The target is the plasmid pRiA4b Orf3-like domain-containing protein from Gammaproteobacteria.

Target sequence: MKTYTIKVALRDVSPMVWRRFRLASDTSLAYLHFIIQIAHGWDDEYLHKFRIYGKDYGIYHEGGIAFSDNPFHVTLETLKLEVGDRFTYEYNFFESWLHDIRVEEIKDNCSKKVPSCLGGNNIPGVTAFEEMDKMLEFAQALAEADDSTTIGEL

Starting minibinder sequence: RRRRYEELLEVFREIKRRRPGLTPLELMVELAERMGFDELAEEAREAKRRAEEEAESGEGDEEERRDRRKRAVLRLGRKIMKEARRSRRR

Computed backbone of the complex, before any changes:
């Protein structure tokens, strides 16, 4: 399976709040948003956007920004990301919680578990990186579900 | 006080094992109810009712209806996980 290793780090915060994930290449931007929300313990009450190669993506919300692409269908692979590429994720446009996301590795034949949290720093109020994998099991089921899927098929 | 997100994961795995035929919205209802998250359970039941009404009416594009259900599932799941992460609820 083709996998991406990415590092997600909250900008301009000391000590740095960061997590490293190994993700399947078909991970959608909607799922990535969900993973970041879980890492911070956020509940998606504010607007967000990704900015990748100068283009914005995100899940629209009533009264919010409309995006030209469906983030459930835009994946790491469809974006044609390369090792060393960077993009951003911003949550809450008033507070501007801006994250830098860097593609650290792409493997064509990875047999390891995905999604998986490979590391991070543990800061009070942020999901401990050792606990992320348990929550990612639940998160993956939600991100892959649609109305033709039952929870047993996940 | 006990960490409730571990309880959430145990309940999720049990539901998946015993009731594998549930849809994702039905799962949100069951999780919130079993965890005692009353406000979230009502929110989940409302989302399920709306999805059922949209399916019966056939209004709009099927892909748009599916995306709305998907967004509802993701939103509810995030709220349930956040509620479960709080170590003190009462």
């Amino acid at each position: 399976m083709k996998t991406y290793t990415i590092k997600v780090a909250l900008r301009d915060v000391s000590p740095m709040v960061w997590r490293r994930f190994r993700l399947a290449s078909d991970t959608s931007l909607a799922y990535l948003h969900f993973i970041i929300q879980i890492a911070h313990g956020w509940d998606d009450e504010y607007l967000h956007k990704f900015r990748i190669y100068g283009k914005d993506y995100g899940i629209y919300h009533e009264g919010g920004i409309a995006f030209s692409d469906n983030p459930f269908h835009v994946t790491l692979e469809t974006l044609k990301l390369e090792v060393g590429d960077r993009f951003t994720y911003e949550y809450n446009f008033f507070e501007s919680w801006l994250h830098d996301i860097r593609v650290e590795e792409i493997k064509d034949n990875c047999s390891k578990k995905v999604p998986s949290c490979l590391g991070g720093n543990n800061i009070p109020g942020v999901t401990a990186f050792e606990e992320m994998d348990k929550m990612l099991e639940f998160a993956q089921a939600l991100a892959e579900a649609d109305d033709s899927t039952t929870i047993g098929e996940l | 006080r006990r960490r409730r997100y571990e309880e959430l994961l145990e309940v999720f795995r049990e539901i998946k094992r015993r009731r594998p035929g549930l849809t994702p919205l039905e799962l949100m209802v069951e999780l919130a109810e079993r965890m005692g998250f009353d406000e979230l359970a009502e929110e989940a039941r409302e989302a399920k009712r709306r999805a059922e009404e949209e399916a019966e009416s056939g209004e709009g594009d099927e892909e748009e209806r599916r995306d709305r259900r998907k967004r509802a599932v993701l939103r509810l799941g995030r709220k349930i996980m956040k509620e479960a992460r709080r170590s003190r609820r009462r």

Every structure and binding effect here is computed rather than measured, and may be mistaken.

## Lys82His

Better, worse or tie: which tag does the binder's Lys82His variant earn? A predicted tie. Lys82, in the binder's fourth helix, forms a salt bridge with Asp43 in a target loop. Histidine stays against Asp43 and trades the bridge for a hydrogen bond to the backbone of target Gly41, while binder Arg85 no longer rests on target Thr127. One polar contact seems to serve about as well as the other. The starting design remains the parent, the best so far, from which the next candidate is made.

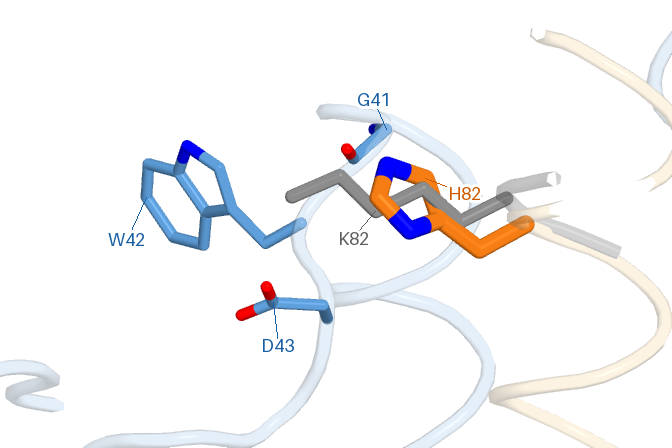
Lys82His, with the old side chain in gray, the new one in orange, and target Gly41, Trp42 and Asp43 in blue. In every panel, a dashed line is a polar contact in that particular model; the text follows the consensus of the predictions, so the two can differ.

## Arg69Leu

In which direction does Arg69Leu push predicted binding? Nowhere; it stays about level. Arg69, also in the fourth helix, lies against target Asp147 and pairs with its charge. Leucine keeps the touch but cannot form the salt bridge, and elsewhere a bridge appears between binder Arg75 and target Glu45. Either the old pair is worth little or the new one makes up for it. The parent keeps Arg69.

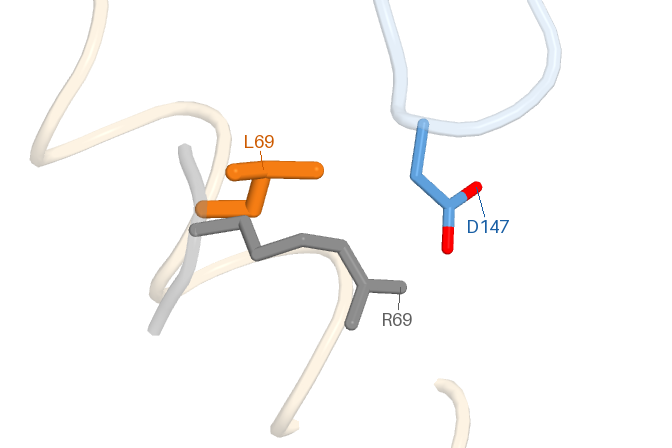
Arg69Leu beside target Asp147.

## Arg66Gln

If the Arg66Gln variant were made, would it lose its grip on the target? No, its grip is expected to stay about the same. Arg66, a turn earlier in the same helix, leans on target Asp146, whereas glutamine finds no lasting partner. That contact therefore appears to contribute little, and the parent is unchanged.

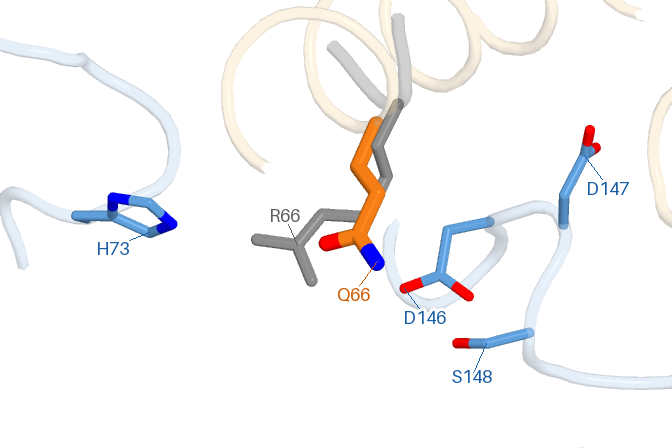
Arg66Gln with target His73, Asp146, Asp147 and Ser148.

## Arg71Tyr

Is the Arg71Tyr candidate better, worse or tied? Better, by prediction. From the fourth helix, Arg71 touches the target loop residues Ile59 and Phe72. Tyrosine keeps these, adds target Phe34 and His61, and hydrogen-bonds to target Asp44 and His61. A flat ring with a polar tip plausibly suits a site where aromatic and polar groups sit together.

Nearby, binder Asp67 gains contact with target Phe72 as binder Leu74 loses it, and binder Arg75 and Lys82 reach target Phe34 and Gly41, respectively. This candidate becomes the parent.

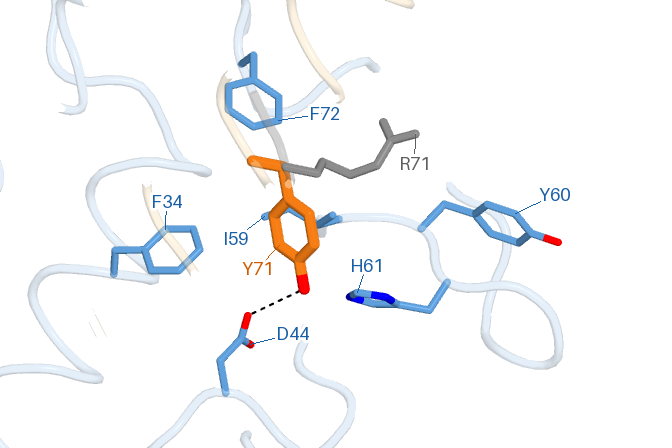
Arg71Tyr among target Phe34, Asp44, Ile59, His61 and Phe72.

## Met81Phe

Which way does Met81Phe move computed binding? Downward. Met81, in the fourth helix, nestles among Ile38, Met135 and Phe138, all on target helices. Phenylalanine keeps Met135 and Phe138 but loses Ile38. Binder Arg78 gains a salt bridge to target Asp43, while the binder loop at Pro20 and Leu22 loses contacts with the target stretch from Thr150 to Gly152. Both side chains are hydrophobic, so the likely issue is shape: methionine can bend into a space that a rigid ring fits poorly. Met81 stays.

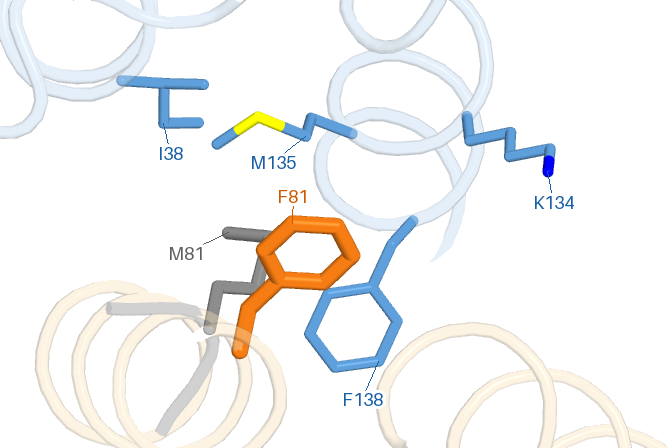
Met81Phe with target Ile38, Lys134, Met135 and Phe138.

## Leu74Val

Would a binder carrying Leu74Val lose its hold? Yes, its hold is predicted to loosen greatly. In the parent, Leu74 extends from the fourth helix to target Phe34, Leu142 and Ala143. With valine, the binder cannot be placed on the target with any certainty, so there are no new contacts to compare. Valine is shorter, and its branch next to the backbone is less comfortable in a helix. It may simply fail to span this hydrophobic gap. The parent keeps Leu74.

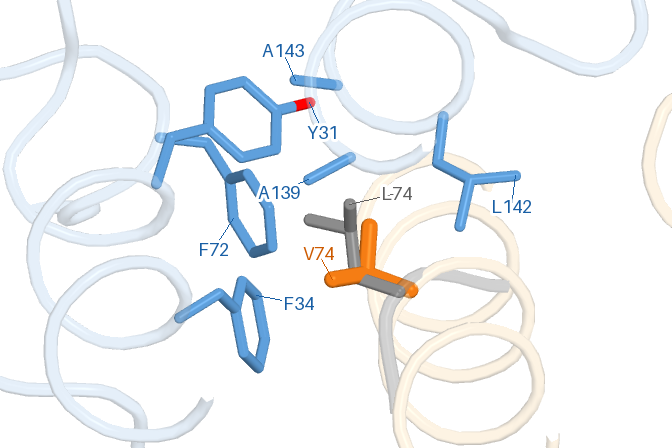
Leu74Val with target Tyr31, Phe34, Phe72, Leu142 and Ala143.

## Phe12Leu and Tyr71Arg

Which tag fits Phe12Leu together with Tyr71Arg: better, worse or tie? Worse, as modelled. In the binder's first helix, Leu12 keeps phenylalanine's contact with target Phe138 and adds Ala141. The restored Arg71 touches target Ile59 and hydrogen-bonds to the backbone of Tyr60, but gives up tyrosine's contacts with Phe34, Asp44, His61 and Phe72. Among other shifts, binder Leu8 and Leu9 meet target Phe138, and binder Lys16 leaves target Leu154.

Since tyrosine has already outperformed arginine at position 71, the reversal is the likelier cause, though this pair cannot tell us what Leu12 does alone. Neither substitution is kept.

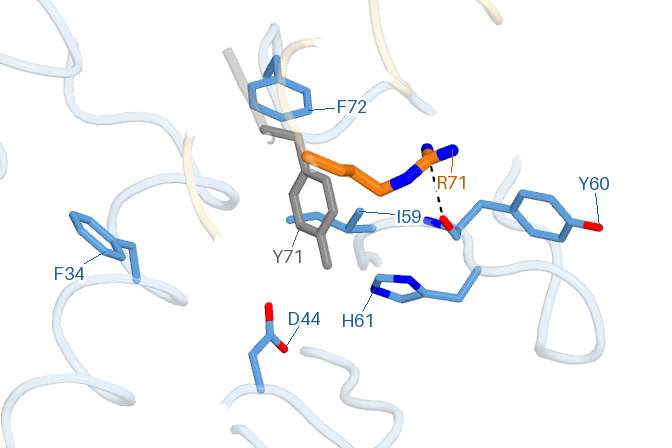
Tyr71Arg among target Phe34, Asp44, Ile59, Tyr60, His61 and Phe72.

## Tyr5Phe and Leu74Met

In which direction do Tyr5Phe and Leu74Met together push predicted binding? Upward. In the first helix, Tyr5 touches target Glu131 and Met135 and hydrogen-bonds to Glu131. Phenylalanine, lacking the hydroxyl, settles against target Lys134 and Met135. At position 74, methionine keeps target Phe34 and exchanges Leu142 and Ala143 for Tyr31.

Binder Leu9 also gains target Phe138, and binder Phe12 gains target Ala141 and Leu142, while binder Lys16, Leu22 and Arg85 each give up some contact. The benefit could come from a snugger first helix, from methionine's longer reach toward aromatic rings, or from both. The two substitutions pass into the new parent together.

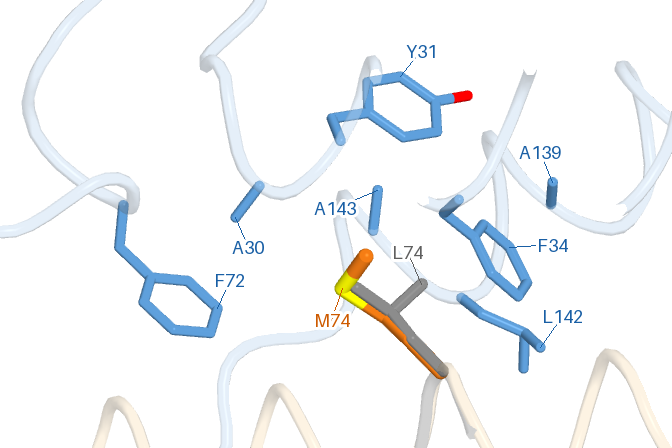
Leu74Met with target Tyr31, Phe34, Phe72, Leu142 and Ala143.

## Arg78Leu

If the Arg78Leu variant were made, would its grip slacken? No, it is expected to tighten. Arg78, in the fourth helix, lies along target Phe34, Gln37, Trp42 and Asp43, with a hydrogen bond to the Trp42 backbone and a salt bridge to Asp43. Leucine gives up Trp42 and the bridge, still touches Phe34, Gln37 and Asp43, and adds target Ile38. Covering Phe34 and Ile38 with a compact nonpolar group may be worth more than polar bonds that must compete with water.

Elsewhere, binder Leu8 gains target Phe138, and binder Pro20 and Leu27 lose contacts with target Ile151, among other shifts. Leu78 is carried into the new parent.

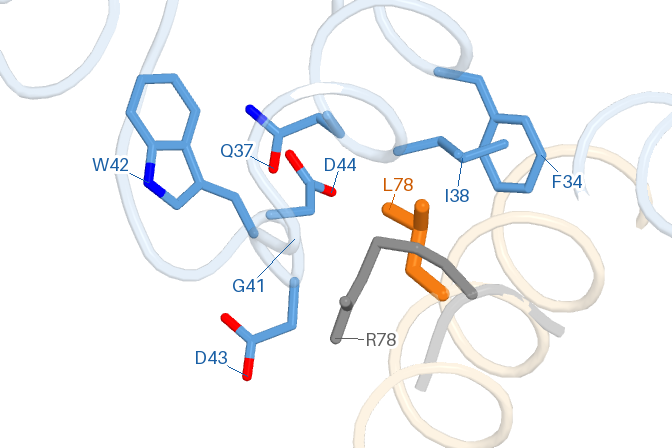
Arg78Leu with target Phe34, Gln37, Ile38, Trp42 and Asp43.

## Met74Tyr

Does Met74Tyr count as better, worse or a tie? A computed tie. Tyrosine keeps methionine's contacts with target Tyr31 and Phe34 and extends to Phe72 and Ala143. Binder Arg13 gains a salt bridge to target Glu137, but binder Leu8 and Met28 lose target Phe138 and Leu142, respectively. Position 74 seems to accept a large side chain far more readily than a short one, although extra contact here brings no net gain. The parent keeps Met74.

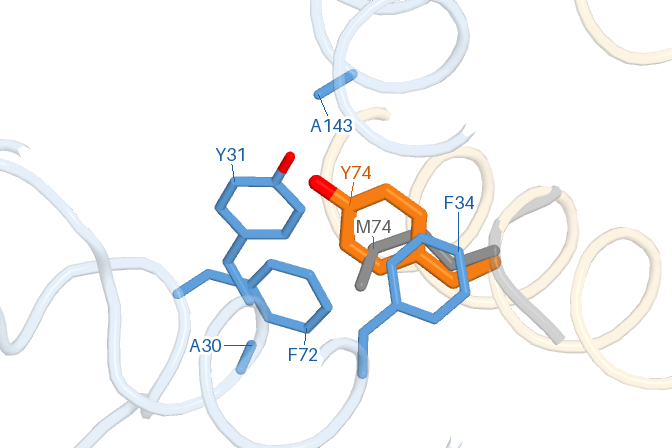
Met74Tyr with target Tyr31, Phe34, Phe72 and Ala143.

## Leu78Tyr

Where does Leu78Tyr send modelled binding? Steeply downward. Tyrosine retains leucine's contacts with target Gln37, Ile38 and Asp43, adds Trp42, and hydrogen-bonds to the backbones of Gln37 and Trp42. Yet it loses target Phe34, which both leucine and arginine reach.

In the first helix, binder Leu8 leaves target Phe138, and binder Phe12 leaves target Ala141 and Leu142, even as binder Lys16 and Pro20 gain hydrogen bonds. Perhaps the rigid ring is too bulky here and shifts the binder off its hydrophobic seat. Added hydrogen bonds do not guarantee a better candidate, and Leu78 stays.

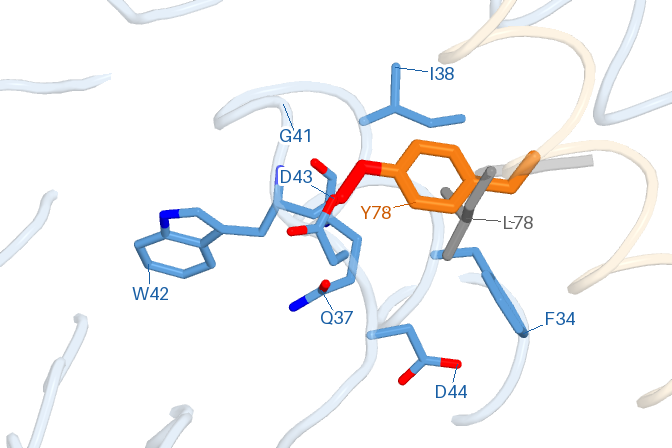
Leu78Tyr with target Phe34, Gln37, Ile38, Trp42 and Asp43.

## Tyr71His

Would the Tyr71His variant hold the target less firmly? No, its predicted hold is about the same. In this parent, Tyr71 touches target Asp44, Ile59 and Phe72 and hydrogen-bonds to Asp44. Histidine preserves that bond and sits against target Phe34, Ile59, His61 and Phe72. Both side chains offer an aromatic ring with a hydrogen-bonding group, which may be what this site prefers to arginine. With no clear gain, the parent keeps Tyr71.

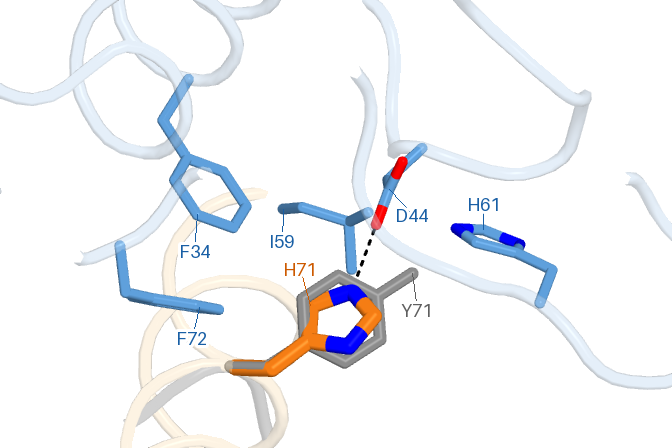
Tyr71His among target Phe34, Asp44, Ile59, His61 and Phe72.

## Phe5Trp and Glu63Pro

Better, worse or tie for Phe5Trp combined with Glu63Pro? The prediction is worse. Tryptophan keeps phenylalanine's contacts with target Lys134 and Met135 and adds Glu131. Despite some gains elsewhere, its neighbours suffer: binder Glu6 loses a salt bridge to target Lys134, and binder Leu8 and Leu9 lose target Phe138.

In the fourth helix, Glu63 touches and hydrogen-bonds to target His73, whereas proline makes no stable contact. Proline also lacks the backbone hydrogen that helps hold a helix together. Either crowding by tryptophan or disruption by proline could be responsible, and both substitutions are dropped.

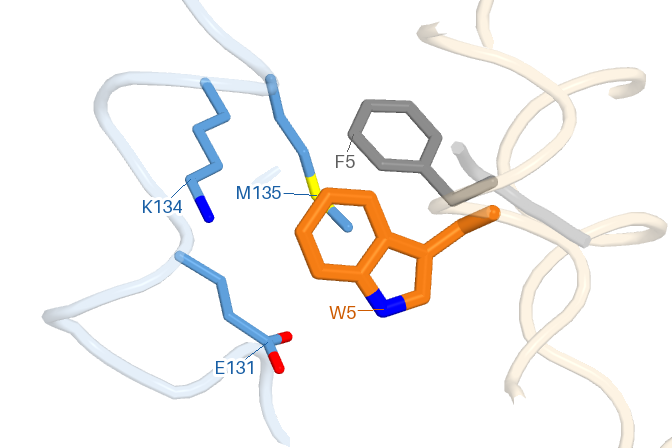
Phe5Trp with target Glu131, Lys134 and Met135.

## Arg3Phe and Gly77Ser

Which way do Arg3Phe and Gly77Ser together shift expected binding? Downward. Position 3, in a loop at the start of the binder, has no persistent target contact with either side chain. Position 77, in the fourth helix, only grazes target Phe138 and Leu142, whether glycine or serine. These direct contacts do not explain the result.

Elsewhere, binder Phe12 loses target Ala141 and Leu142 and binder Lys70 loses target Asp146, while binder Lys16 and Pro20 gain contacts. Serine might crowd a close approach, but its effect cannot be separated from that of Phe3. The parent stands.

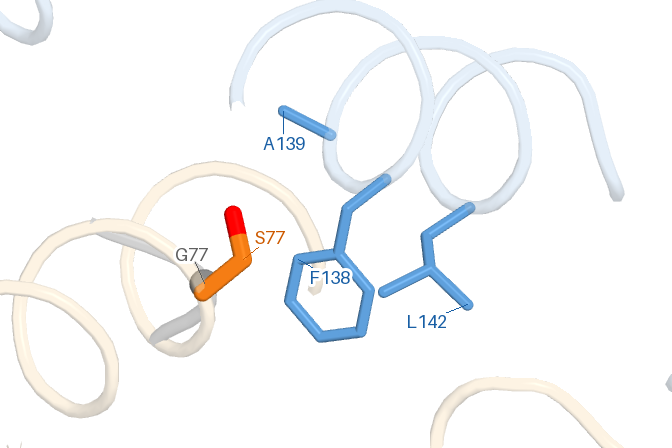
Gly77Ser with target Phe138, Ala139 and Leu142.

## Phe12Glu

If the Phe12Glu variant were made, would it lose grip? No, the computed grip stays much the same. Phe12 rests against target Phe138, Ala141 and Leu142, and glutamate keeps only Phe138. Binder Lys70 meanwhile exchanges its contact with target Asp146 for a hydrogen bond to the backbone of target Ala143. Placing a charge beside a hydrophobic patch usually carries a cost, and the contacts do not clearly show why it is tolerated. The parent keeps Phe12.

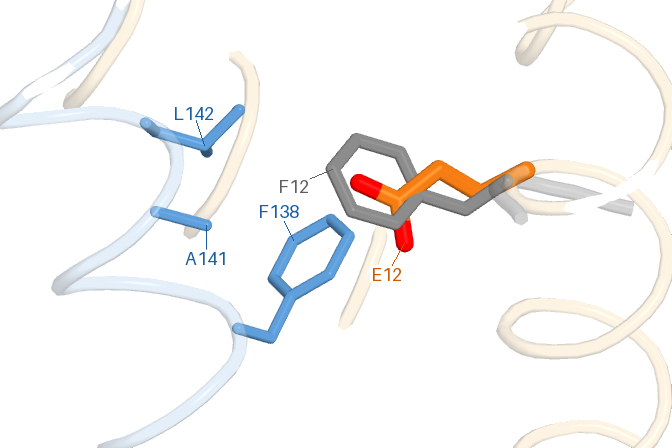
Phe12Glu with target Phe138, Ala141 and Leu142.

## What does this target want?

The best design overall is the parent carrying Tyr5Phe, Arg71Tyr, Leu74Met and Arg78Leu. It is predicted to bind far better than the start, and its interface is modelled with confidence.

Final sequence: RRRRFEELLEVFREIKRRRPGLTPLELMVELAERMGFDELAEEAREAKRRAEEEAESGEGDEEERRDRRKYAVMRLGLKIMKEARRSRRR

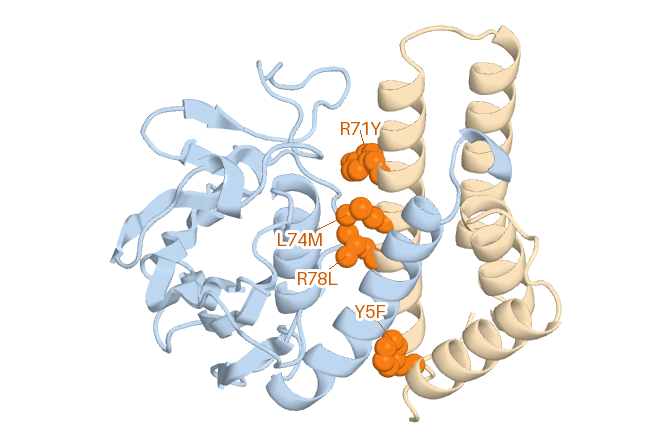
The whole final complex, with the target in pale blue, the binder in pale orange, and the side chains that differ from the start as orange spheres.

The predictions favor an interface built around binder positions 71, 74, 78 and 81, along one face of the fourth helix. Position 71 does best with a ring that can hydrogen-bond to target Asp44 while touching Ile59 and Phe72, either tyrosine or histidine. Position 74 favors a largely hydrophobic side chain long enough to reach target Phe34, with methionine and tyrosine about equal. Leucine is preferred at 78, against target Phe34 and Ile38, and flexible methionine at 81, among target Ile38, Met135 and Phe138.

The binder's first helix adds nonpolar contact along the target from Lys134 to Leu142. Its Phe5 is supported only in combination with Met74, and position 12 is more forgiving than its contacts suggest. The binder's charged side chains at 66, 69 and 82 can each be replaced with little predicted effect.

The predictions argue most strongly against short valine at 74 and bulky tyrosine at 78, and also against phenylalanine at 81 and arginine at 71. The pairs Phe5Trp with Glu63Pro and Arg3Phe with Gly77Ser are best avoided too, though the blame within each is unresolved. On the whole, they favor side chains shaped to fit this target's hydrophobic patches over added bulk or extra polar bonds alone.